Engineer: Which surface does the binder cover? The target is a MerR family transcriptional regulator from Staphylococcus, possibly a single domain.

Target sequence: MKQQFNPKDIANITGVSTRTLHYYHEIGLLIPNQVYEQGYRSYNMENLIKLQHILFLRALELTLEEIKQYFESTINEKIKYSVHVMKLF

Starting design, a 78-residue minibinder: MDEEDLEIMKSLIESLESEADRIGNPELKEIVEKLKQIYRMAIFFVAVGNEVMAEIVEKVFLRLMSRFEKALEEARKQ

Analyst: It covers a hydrophobic patch formed by the target's Leu57, Leu60, Leu62 and Tyr70, bordered by acidic Glu61 and Glu66. The binder's second and third helices lie against it. Every structure and effect on binding here comes from a prediction model, so treat them as plausible guesses rather than measurements.

Engineer: The first trial mutates the binder with Q37S+F44N. Gln37 rests on the target's Leu60, and Phe44 on its Lys80 and His84. What happens?

Analyst: The predicted effect is neutral, so the starting design remains the incumbent, our best so far. Ser37 still reaches Leu60, Asn44 loses touch, and the binder's Met53 picks up target Ser73. The phenylalanine's contacts seem dispensable.

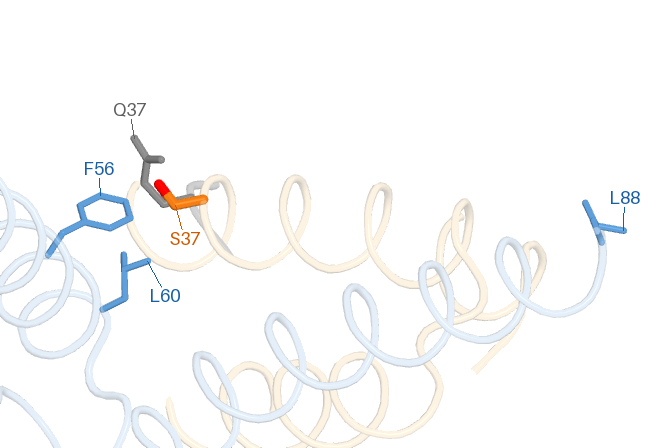
Q37S near target Phe56, Leu60 and Leu88, with the old side chain gray, the new one orange and target residues blue. Each close-up shows one of several predicted models, with close polar atoms joined by dashes; the text follows the consensus of the predictions, so the two can differ.

Engineer: And K29I+Q37I+F44H+V60A? Besides those same two positions, it changes Lys29, outside the interface, and Val60, against target Leu62.

Analyst: The modelled interface improves, making this the incumbent. Ile37 covers the target's Phe56 and Leu60, His44 hydrogen-bonds to its Glu77, Ala60 grazes its leucines, and Ile29 touches nothing. The binder's Lys34 trades a salt bridge with target Glu61 for a hydrogen bond to the Ala59 backbone. Isoleucine plausibly suits that greasy spot, though no mutation is isolated.

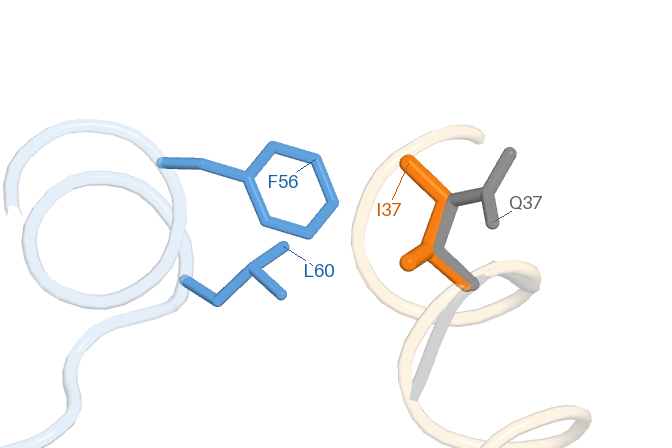
Q37I, superimposed, beside target Phe56 and Leu60.

Engineer: Next is M41L+F45A+R63H+L64I. Met41 skims the target's Leu57, Leu60 and Tyr70, and Phe45 leans on Tyr70. Arg63 and Leu64 meet target Glu61, with Arg63 also bonding to its backbone and pairing with Glu66.

Analyst: This is computed to be strongly unfavorable, and no reliable complex emerges. Alanine removes an aromatic ring, and histidine lacks arginine's reach and dependable charge; either could contribute.

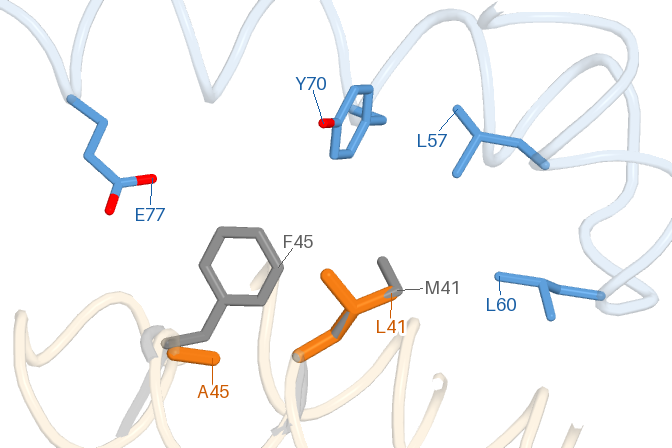
M41L and F45A, superimposed, near target Leu57, Leu60, Tyr70 and Glu77.

Engineer: What about R40D+V57M? Neither Arg40 nor Val57 holds a lasting contact with the target.

Analyst: The pair is predicted to boost binding and is carried forward. Met57 reaches the target's Leu62, while Asp40 stays unengaged. The longer side chain probably extends the hydrophobic contact, though Asp40 may help indirectly.

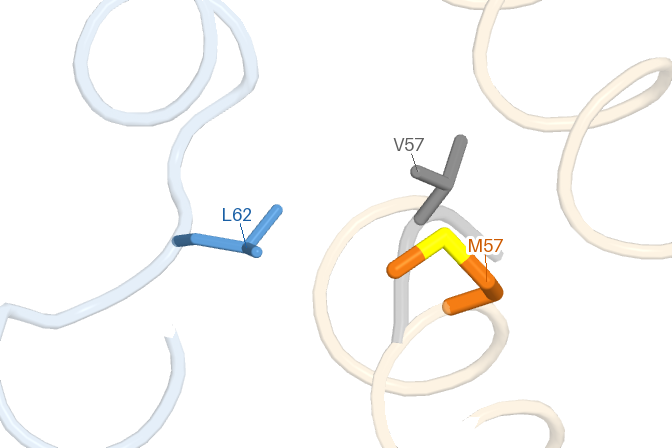
V57M beside target Leu62.

Engineer: In V48E+R67Q, Val48 brushes the target's Glu77, and Arg67 forms a salt bridge with its Glu61. How does that fare?

Analyst: The modelled interface is about as good, and the incumbent stays. Gln67 hydrogen-bonds to Glu61, Glu48 sits near the like-charged Glu77, and the binder's His44 settles against Glu77. These positions appear tolerant of charge changes.

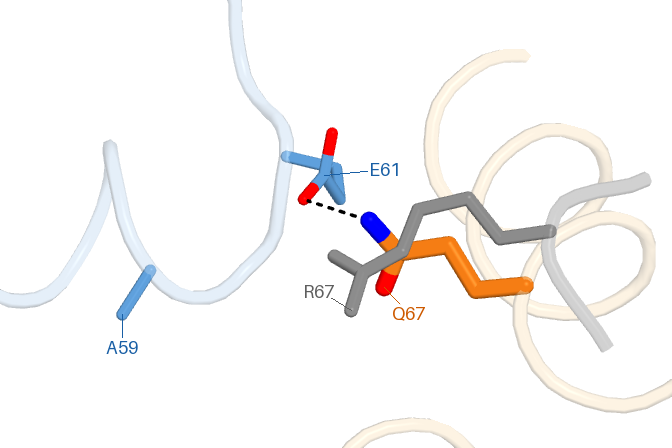
R67Q near target Ala59 and Glu61.

Engineer: Consider I38L+M41E+I56L+A60D. Ile38 touches the target's Leu60, Met41 its Tyr81, and Ile56 its Leu62, Glu66 and Gln69. Ala60 lies just off target residues 60 to 62.

Analyst: The predicted effect is sharply negative, with the binder's placement left uncertain. Glu41 and Asp60 would press acids against a largely hydrophobic surface, a likely cost, although the leucine swaps may also matter.

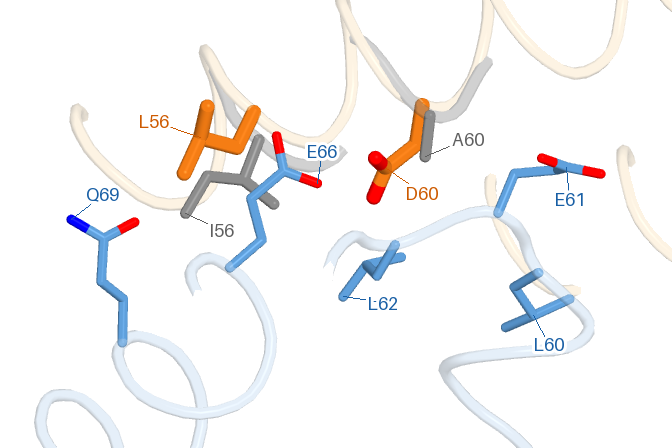
I56L and A60D, superimposed, near target Leu60, Glu61, Leu62, Glu66 and Gln69.

Engineer: Then V48A+K59I+R63K+R67L? Val48 and Lys59 graze the target's Glu77 and Glu66 respectively, while Arg63 and Arg67 engage its Glu66 and Glu61.

Analyst: It is predicted to diminish binding greatly, and the model cannot settle on an arrangement. Lys63 keeps the charge but lacks arginine's broad hydrogen-bonding group, and basic neighbors vanish too. I suspect the acidic border loses its partners.

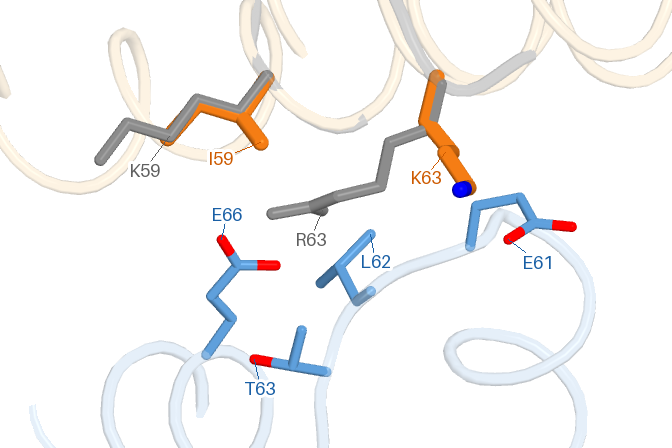
R63K and K59I, superimposed, near target Glu61, Leu62, Thr63 and Glu66.

Engineer: Take K34L+V48T+L64F+R67Y. Lys34 bonds to the target's Ala59 backbone and lies along its Leu60. Val48 is near target Glu77, and Leu64 and Arg67 flank Glu61.

Analyst: The modelled interface deteriorates severely, leaving no trustworthy docking. Leucine cannot supply the lysine's hydrogen bond, and the aromatic rings might crowd the Glu61 loop.

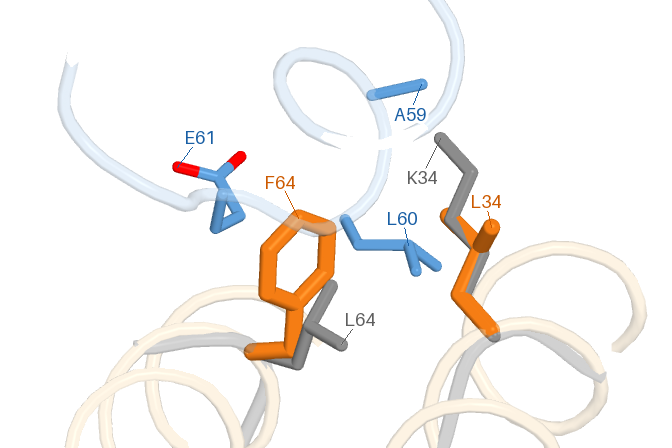
K34L and L64F, superimposed, near target Ala59, Leu60 and Glu61.

Engineer: How about I38H+F45V+A60E+R63K? Ile38 meets the target's Leu60 and Phe45 its Tyr70. Ala60 sits by the target's Glu61 loop, which Arg63 grips along with Glu66.

Analyst: That combination is computed to be highly unfavorable and yields no dependable complex. Polar groups enter the leucine patch while the phenyl ring and arginine both go, so several explanations compete.

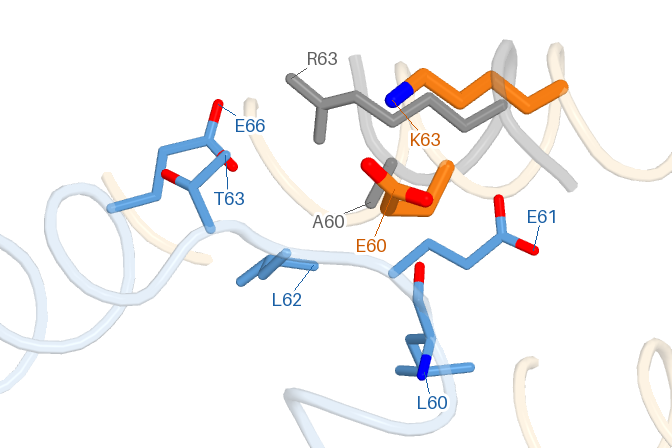
A60E and R63K near target Leu60, Glu61, Leu62 and Glu66.

Engineer: V48L+R67D changes the valine skimming target Glu77 and the arginine paired with target Glu61. What is predicted?

Analyst: Essentially no change, and the incumbent holds. Leu48 rests against Glu77, and Asp67 sits near Glu61 despite their like charge. Unless the leucine compensates, that salt bridge contributes little.

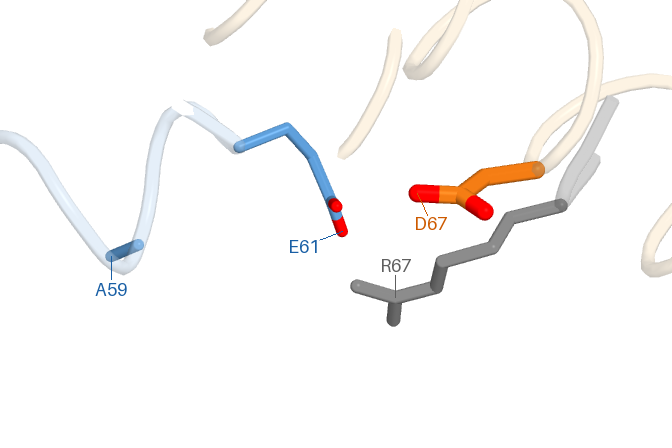
R67D near target Ala59 and Glu61.

Engineer: And V48K+E73A? Val48 still only brushes target Glu77, and the binder's Glu73 is outside the interface.

Analyst: Here the predicted effect is positive, giving a new incumbent. Lys48 merely grazes Glu77 and Ala73 touches nothing, so contacts don't explain it. A more positive binder may suit this acidic surface.

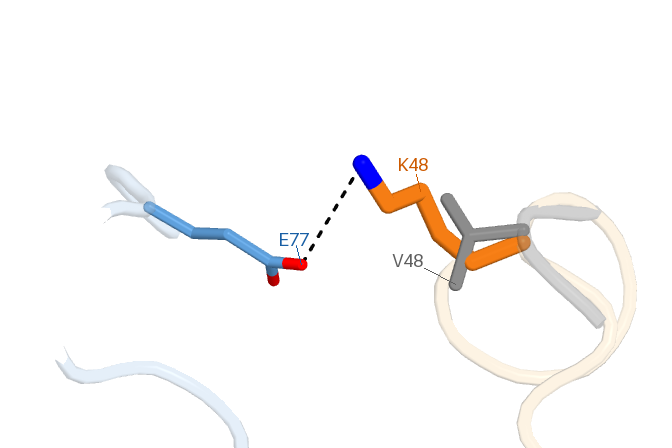
V48K, superimposed, beside target Glu77.

Engineer: Now I8A+M53L. Ile8, in the first helix, is away from the target, and Met53 lies on the target's Tyr70 and Ser73.

Analyst: Predicted binding stays level, so neither is adopted. Leu53 keeps the same partners and Ala8 has none. Either hydrophobic side chain seems to serve at position 53.

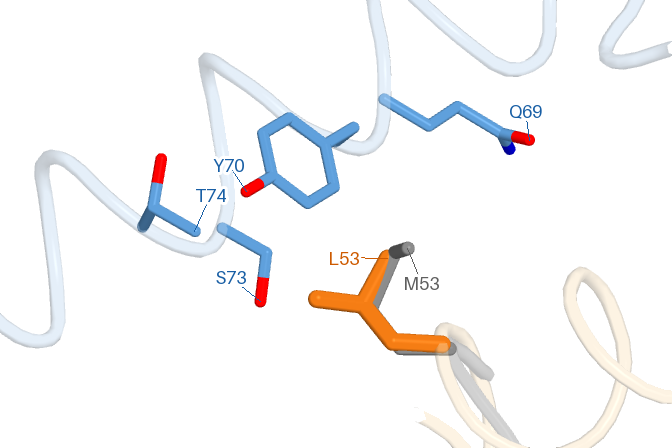
M53L, superimposed, near target Gln69, Tyr70, Ser73 and Thr74.

Engineer: What if it is M53L+E55N? Met53 has those same partners, and Glu55 has none on the target.

Analyst: This is computed to be neutral too, and the incumbent stands. Leu53 preserves its contacts and Asn55 adds nothing. The binder's His44 slips off target Ile79, and its Phe45 off Tyr70, without evident cost.

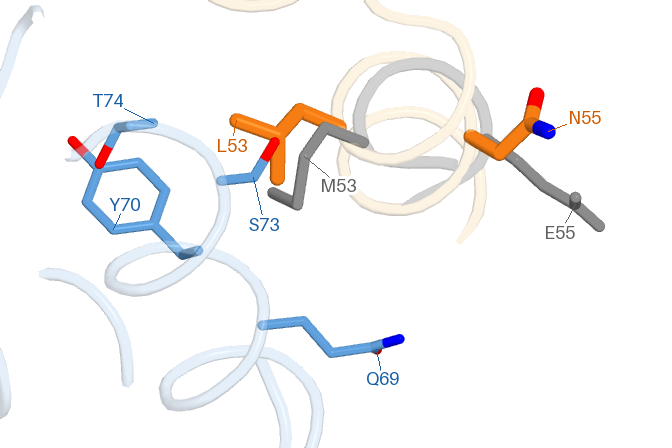
M53L and E55N, with target Gln69, Tyr70, Ser73 and Thr74.

Engineer: Next comes I37Q+D40R+M57V+K59R. Ile37 covers the target's Phe56 and Leu60, Met57 meets its Leu62, Lys59 grazes its Glu66, and Asp40 is free.

Analyst: The modelled interface deteriorates markedly. Gln37 keeps only Leu60, Val57 loses Leu62, and the binder's His44 leaves target Ile79. Arg59 gains a salt bridge with Glu66 and Arg40 brushes target Leu88, but these apparently cannot replace the lost hydrophobic coverage.

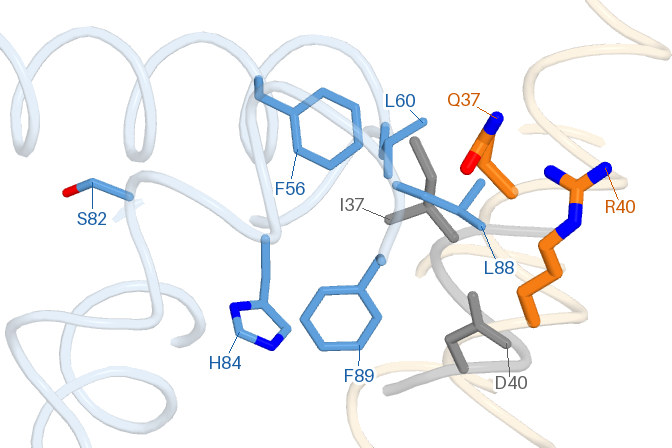
I37Q and D40R near target Phe56, Leu60, Leu88 and Phe89.

Engineer: In I8A+S11A+E58K+R67A, only Arg67 has a target partner, through its salt bridge with Glu61. What follows?

Analyst: The set is computed to be favorable and becomes the incumbent. None of the new residues holds a contact, so the interface offers no direct explanation. Alanines might stabilize the helices, and again the Arg67 bridge looks expendable.

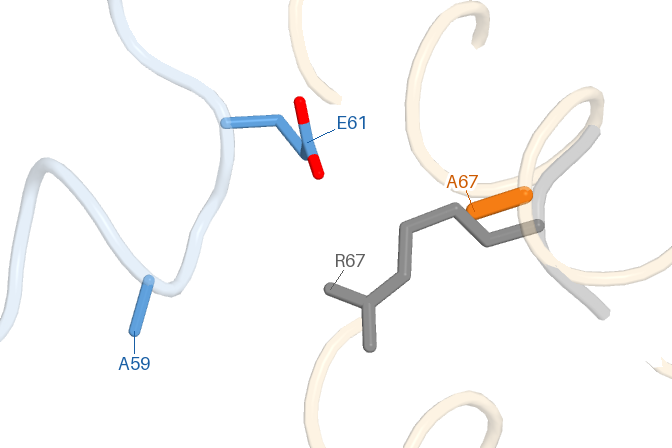
R67A near target Ala59 and Glu61.

Engineer: What of F45L+L64V? Phe45 now nestles among the target's Tyr70, Thr74 and Ile79, and Leu64 against its Leu60 and Glu61.

Analyst: These are predicted to diminish binding substantially. Leu45 loses its partners and Val64 retains only Glu61. The binder's Lys34 also comes off target Ala59, and its Met53 off Ser73. Both replacements stay hydrophobic, suggesting that size and shape matter.

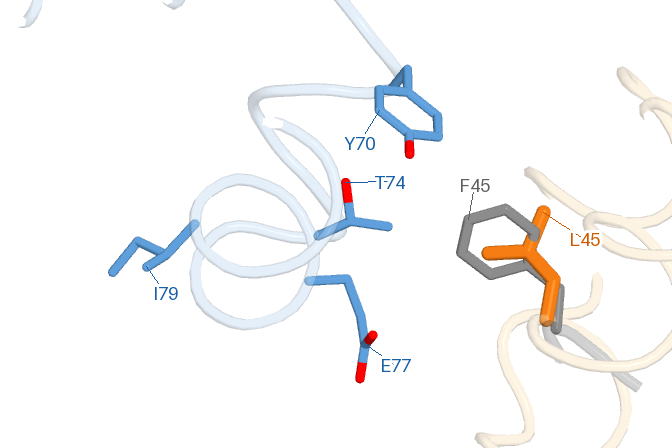
F45L near target Tyr70, Thr74, Glu77 and Ile79.

Engineer: Consider K34M+K48D+I56A+L64N. Lys34 bonds to the target's Ala59 backbone and touches its Leu60 and Phe89. Lys48 skims target Glu77, Ile56 spans Leu62, Glu66 and Gln69, and Leu64 meets Leu60 and Glu61.

Analyst: The predicted effect is strongly negative. Met34 keeps only Leu60 and Ala56 only Glu66, while the binder's His44 loses its hydrogen bond and Met53 leaves target Ser73. Asp48 pairs with target Lys78 and Asn64 bonds to the Leu60 backbone, yet these polar gains seemingly fail to offset the losses.

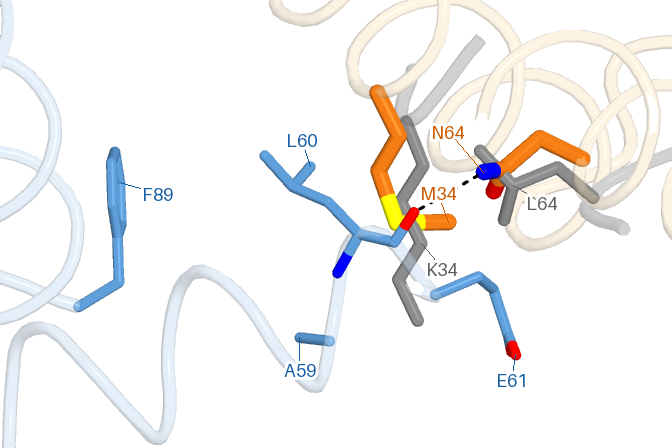
K34M and L64N near target Ala59, Leu60, Glu61 and Phe89.

Engineer: And E30K+F45M+K59R+R63L? Glu30 rests on the target's Phe89, and Phe45 by its Tyr70, Thr74 and Ile79. Lys59 grazes target Glu66, while Arg63 binds Glu66 and the Glu61 backbone.

Analyst: Its modelled interface deteriorates drastically, with no credible placement. Leucine can make neither of arginine's polar bonds, and methionine lacks the flat ring, so both are suspects.

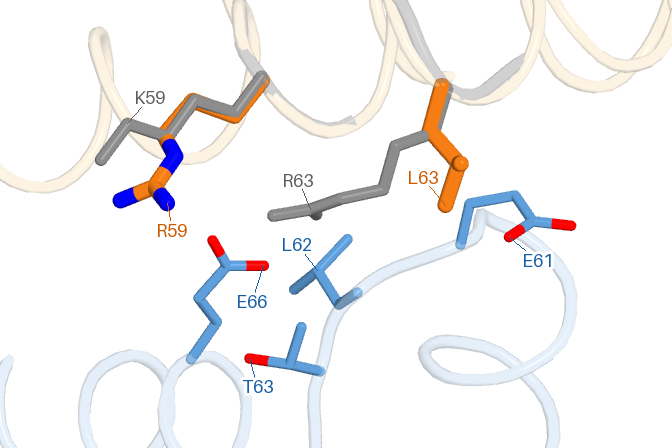
R63L and K59R, superimposed, near target Glu61, Leu62, Thr63 and Glu66.

Engineer: What about K34R+M57A? Lys34 holds the target's Ala59 backbone beside Leu60 and Phe89, and Met57 touches its Leu62.

Analyst: The pair is computed to be unfavorable. Arg34 stays against Ala59 and Leu60 but loses the hydrogen bond and Phe89, and Ala57 falls short of Leu62. Either loss could outweigh the new contact between the binder's Ile37 and target His84.

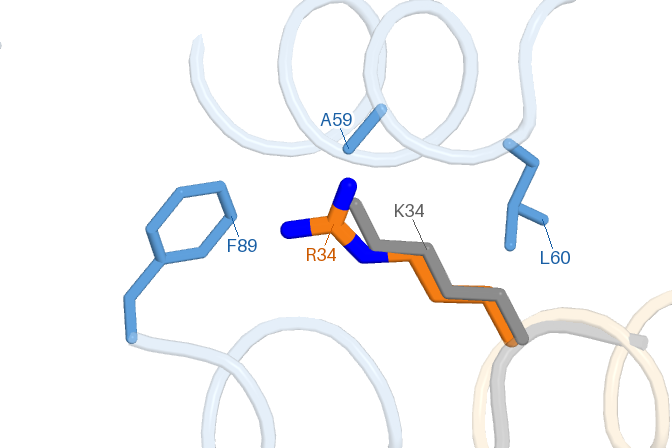
K34R near target Ala59, Leu60 and Phe89.

Engineer: Which design comes out best overall?

Analyst: The one accumulating K29I+Q37I+F44H+V60A, R40D+V57M, V48K+E73A and I8A+S11A+E58K+R67A. Its interface is confidently modelled, and its predicted binding is far better than the starting design's.

Final sequence: MDEEDLEAMKALIESLESEADRIGNPELIEIVEKLKIIYDMAIHFVAKGNEVMAEIMKKAFLRLMSAFEKALAEARKQ

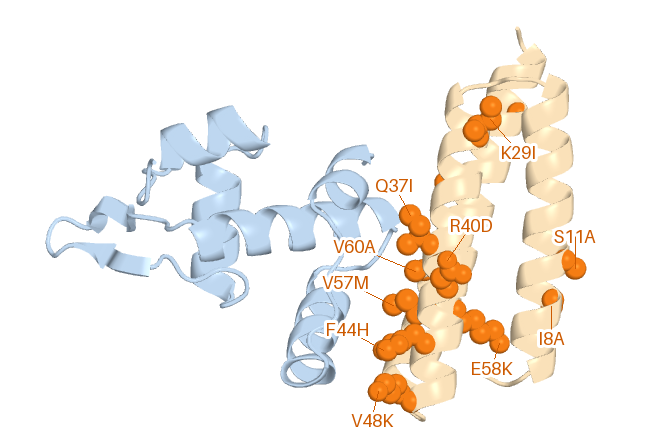
The final complex, with the target pale blue, the binder pale orange and side chains that differ from the start as orange spheres.

Engineer: So what does this target want from a binder?

Analyst: The predictions favor broad hydrophobic coverage edged with well-placed hydrogen bonds, though grouped mutations make each assignment an inference. The binder's Ile37, Ile38 and Leu64 cover target Leu60, while its Ile56 and long Met57 cover Leu62. Around target Tyr70, the predictions favor keeping Met41, an aromatic Phe45, and methionine or leucine at binder position 53.

For polar contacts, they favor Arg63 spanning the target's Glu61 backbone and Glu66, and Lys34 at its Ala59 backbone. The best design also bonds His44 to target Glu77 and Asn50 to target Ser73. Binder positions 48 and 67 accept varied side chains, with lysine and alanine in the best design.

The predictions argue against acids at binder positions 41 and 60, smaller side chains at 45, 56, 57 and 64, replacing Lys34 or Arg63 even with another basic residue, and giving up hydrophobic contact for an extra salt bridge.